A minibinder against a phage protein from Nitrososphaerota

The target, a phage protein from Nitrososphaerota, had the sequence: MVSTKLTNKQVTIDEKQVTLDDWVIERFREKLKKASVIANRLGKPIVLYRKTLEESECAGEEEVATLVNERYALVQVYTHGGFIPLSFQQQHVFSLNEFPTWMMKRSRELVLQCIEAMDD

The starting binder had the sequence: MSESLESAFKVLDYYVVSGSKNDPIDFDDEEIESDIKKAYDSLSDEDKPLYEKLIIGAREARRMFRQ

All structures and binding outcomes described here were computed, and none was measured.

The first variant combined the binder mutations Y14H, K53R and F65M and was predicted to diminish binding severely. In the starting design, which served as the template, Y14 lay against target V24, R27 and F28, K53 touched target I115 and formed a salt bridge with D119, and F65 met target Y49 and L110. The variant could not be placed reliably on the target. Losing two large aromatic rings may have been costly, but no single mutation could be blamed.

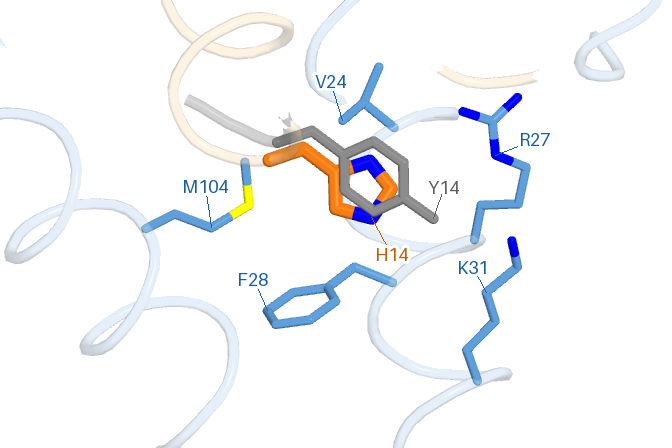
Y14H near target V24, R27, F28, K31 and M104, with the old side chain gray, the new one orange and target residues blue. Dashes in these pictures mark polar contacts in a single prediction; a bond that most other predictions lack is treated as absent in the text.

E6W alone was predicted to be strongly deleterious. In the binder's first helix, E6 had formed a salt bridge with target R108, and with tryptophan there the model found no dependable binding mode. The lost negative charge or the added bulk could have been responsible.

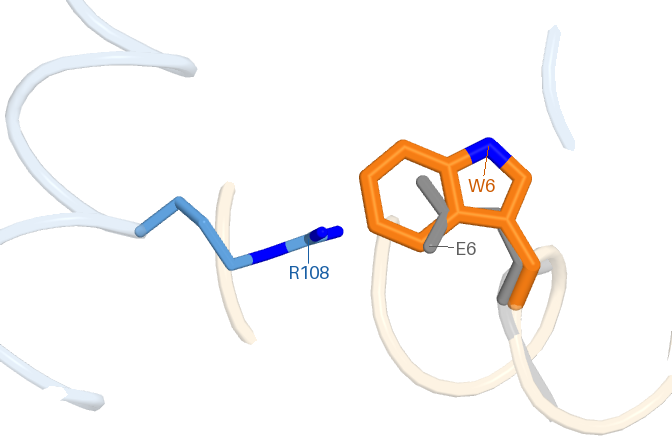
E6W beside target R108, with the variant laid onto the template's pose.

Together, F9I, K10I and D13V were also predicted to diminish binding sharply. On the first helix, F9 had rested against target R108, V111 and L112, K10 had paired with target D21, and D13 had paired with target R108 and hydrogen-bonded to S107 through the backbone. No credible complex emerged. Branched hydrophobic side chains cannot form salt bridges and favor helices only modestly, so both the interface and the fold may have suffered.

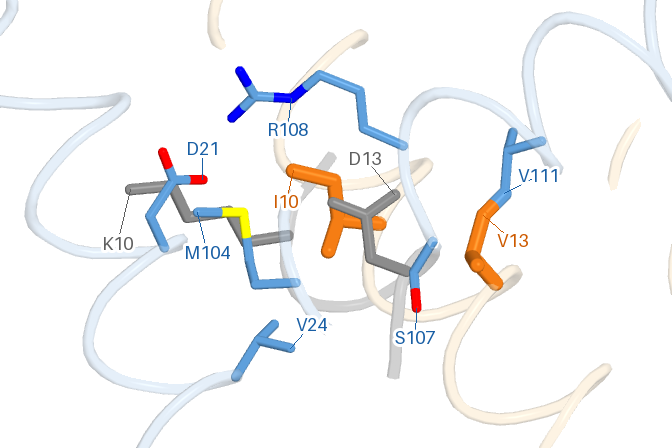
K10I and D13V among target D21, V24, M104, S107, R108 and V111.

F65L was predicted to boost binding. Near the end of the binder's third helix, leucine kept phenylalanine's contacts with target Y49 and L110 and also reached K51. A smaller, nonplanar hydrophobic group probably fitted better at this junction of a target strand and helix. The variant became the template.

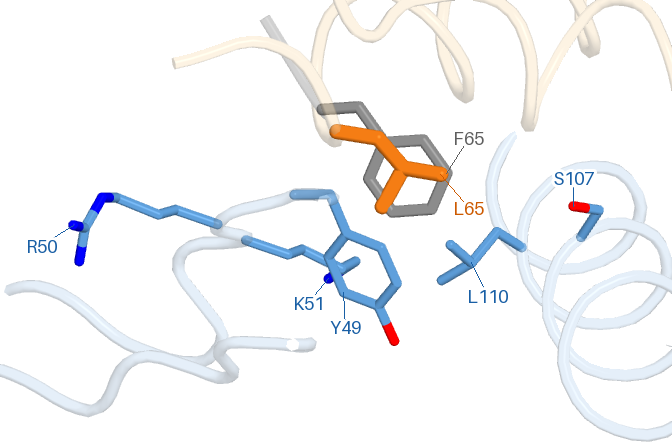
F65L with target Y49, R50, K51, S107 and L110.

The combination of S7R, D26A and M64F was predicted to be highly deleterious. Binder R7 lay against target L20 in place of serine's hydrogen bond to D21, and A26 lost the backbone hydrogen bond that D26 had made to target K31. F64 settled against target K51, which methionine had only grazed, while binder L65 lost contact with that lysine. Binder N22 also lost a hydrogen bond to the backbone of target V47. New contacts from binder Y14 and E31 to target R27 apparently did not compensate.

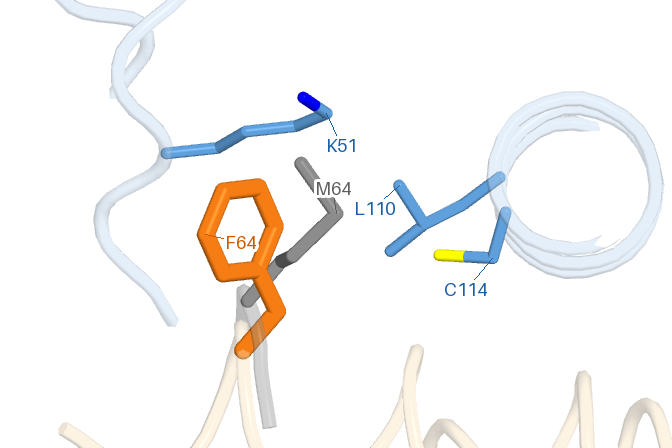
M64F near target K51, L110 and C114.

For V17T, the prediction was a steep fall in binding. Threonine touched the same target residues from the first helix as valine had, F28, M103 and M104, so the contacts alone did not explain the result. The two side chains have nearly the same shape, which suggests that the cost lay in burying a hydroxyl group in a hydrophobic patch.

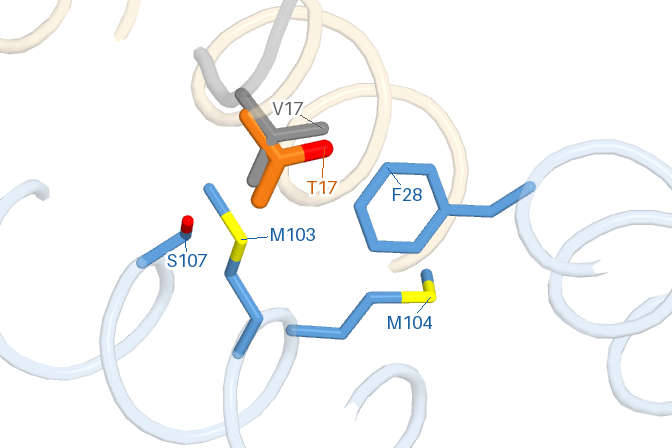
V17T among target F28, M103, M104 and S107.

P24Y was predicted to be beneficial. In the loop after the binder's first helix, proline had touched target A35, I38 and I46. Tyrosine gave up A35 but extended to L42 while keeping both isoleucines. Its broad ring probably covered these aliphatic side chains more fully, enough to outweigh the loss of the hydrogen bond between binder N22 and target V47. The template now carried P24Y and F65L.

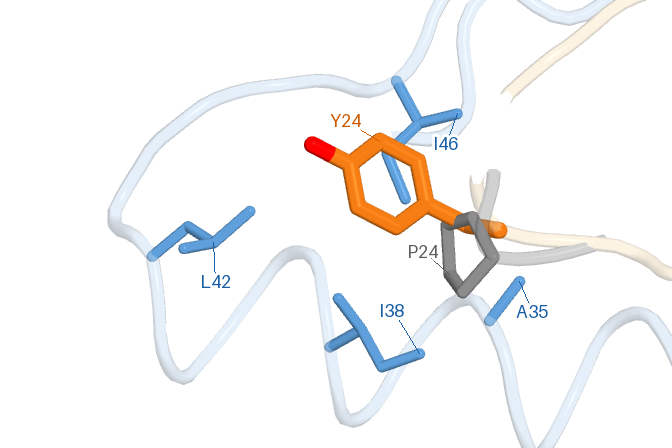
P24Y with target A35, I38, L42 and I46.

K53F was predicted to diminish binding drastically. From the third helix, lysine had offered a hydrocarbon stem to target I115 and a charged tip to D119. Phenylalanine could supply only the hydrophobic part, and the variant had no well-defined position on the target. The salt bridge, lysine's slender shape or both seemed to matter.

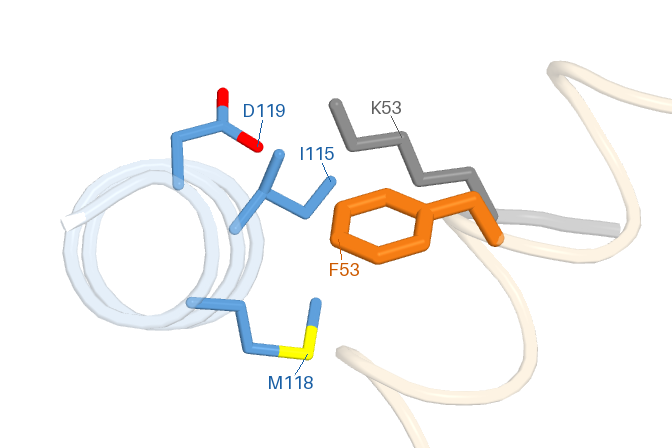
K53F near target I115, M118 and D119, with the variant laid onto the template's pose.

A variant bearing Y14L, V17Y and D26G was predicted to be markedly deleterious. L14 exchanged target M104 for W23, and Y17 reached target Y49 and S107 and hydrogen-bonded to the backbone of M103. Meanwhile, G26 lost the backbone hydrogen bond to target K31, binder S20 lost its bond to the backbone of target L48, and binder I25 moved from target K31 to L48. The new contacts may have come at the price of unseating the loop.

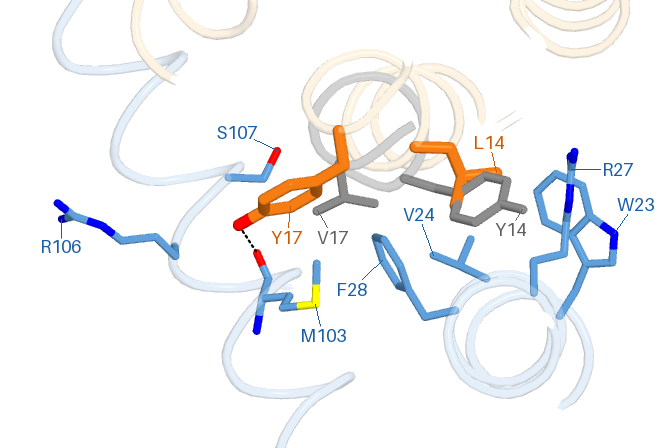
V17Y and Y14L among target W23, V24, R27, F28, M103, R106 and S107.

With Y24W, F27D and K53E, binding was predicted to diminish greatly. The model could not settle on a complex, but the template suggested several causes. F27D put a charge where a loop aromatic had lain against target F28 and K31, K53E set a carboxylate opposite target D119, and Y24W enlarged the ring on target I38, L42 and I46. Their separate effects remained unknown.

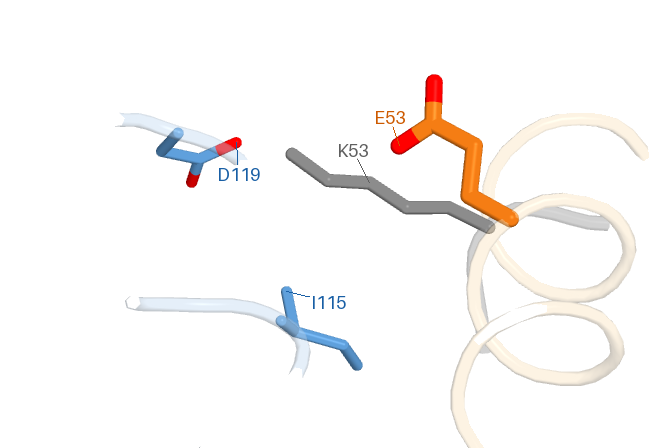
K53E beside target I115 and D119, with the variant laid onto the template's pose.

D13N was predicted to be neutral. Asparagine lost the salt bridge with target R108 but still lay against that residue and M104, and it kept the backbone hydrogen bond to S107. The charge at binder position 13 thus appeared dispensable when size and polarity were preserved, perhaps because E6 could also pair with the arginine. The template kept aspartate.

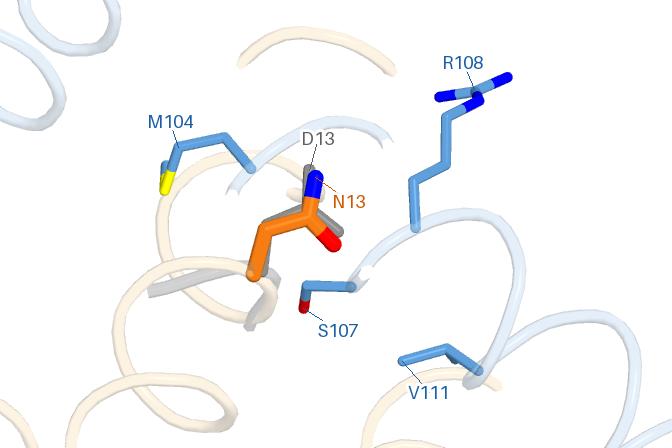
D13N with target M104, S107, R108 and V111.

A large loss of binding was predicted for V16P. Valine had touched target S107 from the binder's first helix, and the proline variant gave no trustworthy complex. Proline lacks the amide hydrogen needed for helical hydrogen bonding, so distortion of this helix was a likelier cause than the loss of a small contact.

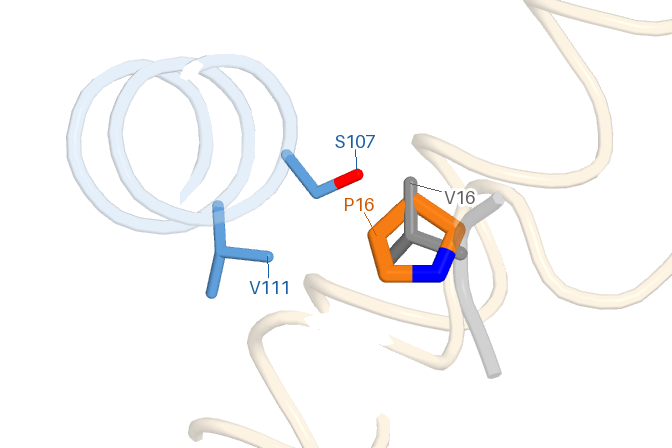
V16P near target S107 and V111, with the variant laid onto the template's pose.

L65K was predicted to be deleterious. Lysine stayed against target L110 but lost leucine's contacts with Y49 and K51. Its positive charge was probably ill suited to a site beside target R50 and K51. Taken with F65L, this pointed to a preference for a compact, uncharged hydrophobic side chain.

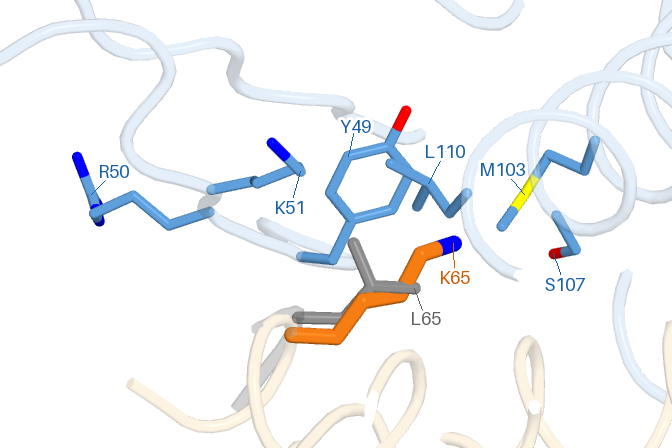
L65K among target Y49, R50, K51, M103, S107 and L110.

Introducing Y14W, N22R and I25Y was predicted to diminish binding substantially. Binder Y14 had been fitted against target V24, R27, F28 and M104, I25 had touched target K31 and A35, and N22 had only brushed the target strand at I46 to L48. All three replacements were larger, so crowding was plausible, although the modelled complex was too uncertain to show it.

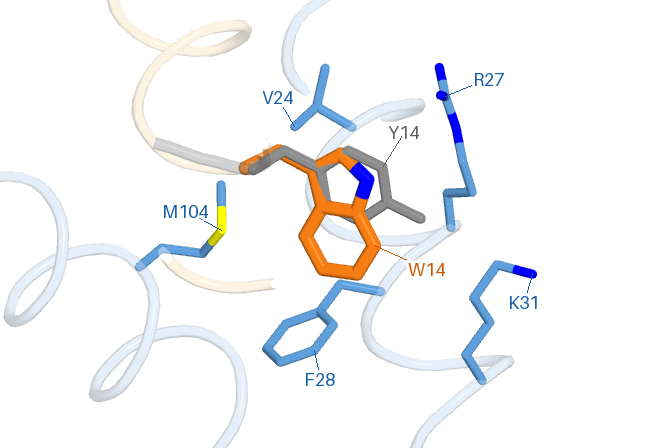
Y14W near target V24, R27, F28, K31 and M104, with the variant laid onto the template's pose.

S20L, G57A and A61V were jointly predicted to be neutral. In the loop, L20 gave up serine's hydrogen bond to the backbone of target L48 but added hydrophobic contact with F28 and M103. In the third helix, A57 made firmer contact with target C114 and I115, and V61 kept alanine's partners, L110 and V111. Binder D13 lost touch with target M104, as did K53 with I115. Gains and losses may have cancelled, and the template was unchanged.

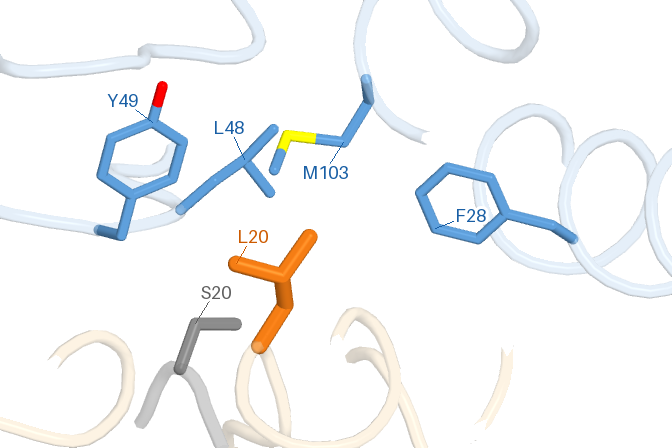
S20L with target F28, L48, Y49 and M103.

Y24F was predicted to leave binding essentially unchanged. Phenylalanine covered target I38, L42 and I46 just as tyrosine had, implying that the benefit at this loop position came from the ring and that the hydroxyl added little. Tyrosine stayed in the template.

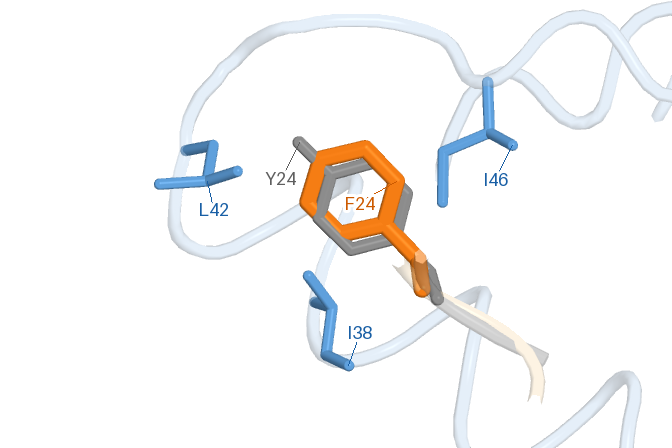
Y24F against target I38, L42 and I46.

The set V16D, N22A and Y24M was predicted to be severely deleterious. It put a charge at the binder's contact with target S107, trimmed a loop residue that had scarcely met the target, and removed the ring from target I38, L42 and I46. No reliable binding mode was found. The added charge and the lost ring were plausible causes, but neither was tested alone.

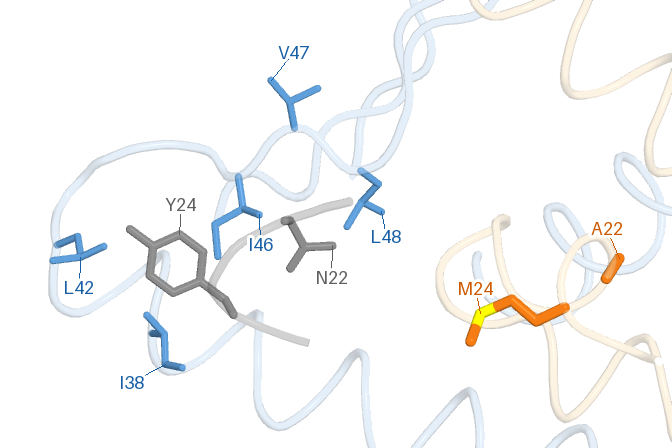
Y24M and N22A near target I38, L42, I46, V47 and L48, with the variant laid onto the template's pose.

Combining K10M, K21E and G57R was predicted to diminish binding heavily. The binder shifted on the target, and M10, unable to keep the salt bridge with target D21, lay among V24, F28, M103, M104 and S107. Binder E21 paired with target R50, and R57 touched target M118, while binder F9 lost target R108 and L112. Removing a charged anchor and adding bulk at a close-lying glycine may both have favored the displacement.

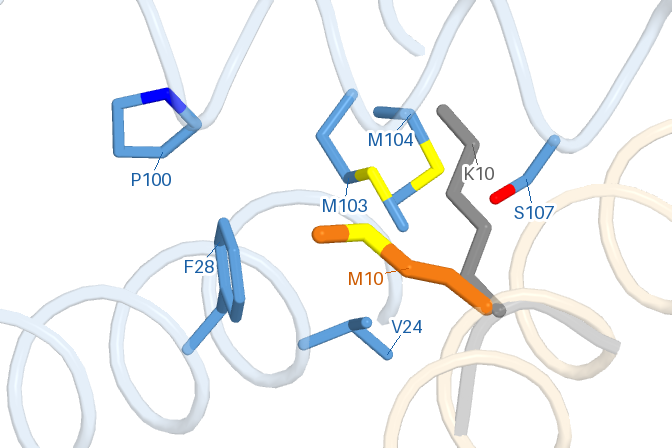
K10M among target V24, F28, P100, M103, M104 and S107, with the old binder laid onto the new pose.

S20I, K21G and M64Q together were predicted to boost binding. I20 lost serine's hydrogen bond to target L48 but lay against F28, L48 and Y49. G21, replacing a lysine with no lasting target contact, formed a backbone-to-backbone hydrogen bond with L48, perhaps helped by glycine's conformational freedom. Q64 rested against target K51 and hydrogen-bonded to it, where methionine had made only glancing contact. Unlike the S20L variant, this one added a hydrophobic side chain while still bonding to the strand, which may explain the gain, though no mutation was isolated. It became the template.

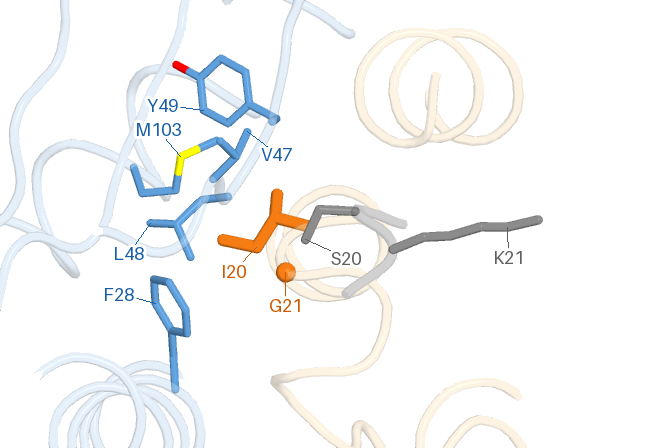
S20I and K21G with target F28, V47, L48, Y49 and M103.

That variant was the best design overall. It carried S20I, K21G, P24Y, M64Q and F65L, had a confidently modelled interface, and was predicted to bind far better than the starting binder.

Its sequence was: MSESLESAFKVLDYYVVSGIGNDYIDFDDEEIESDIKKAYDSLSDEDKPLYEKLIIGAREARRQLRQ

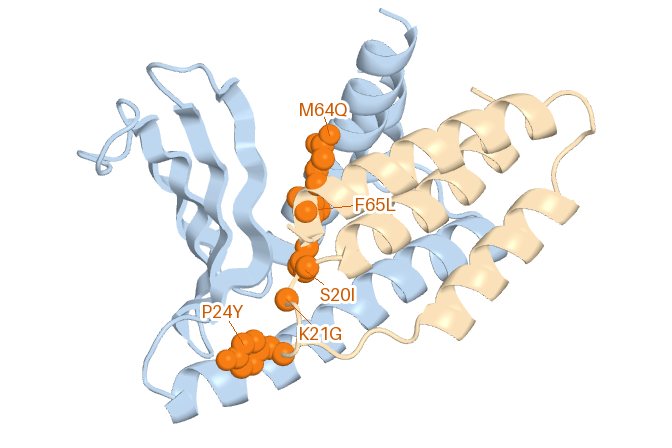
The final complex, with the target pale blue, the binder pale orange and the side chains that differ from the start as orange spheres.

For this target, the predictions favored hydrophobic contact bordered by complementary charges. The clearest preferences were for valine over threonine at binder position 17, against target F28, M103 and M104, an aromatic ring at 24, over target I38, L42 and I46, and leucine at 65, against target Y49, K51 and L110. Favored as a group were isoleucine at 20, glycine at 21 bonding to the backbone of target L48, and glutamine at 64 bonding to target K51. Binder F9, Y14 and F27 supplied further aromatic contact, though they were changed only alongside other residues.

Among the charged positions, the predictions favored keeping binder E6 opposite target R108 and K53 opposite target D119, and less certainly K10 opposite target D21, whereas position 13 accepted asparagine as well as aspartate. They argued against bulky aromatics at 6 and 53, proline at 16, a buried hydroxyl at 17 and a positive charge at 65. Extra contacts alone did not improve predicted binding when they came with a shifted binder or the loss of the loop's hydrogen bonds.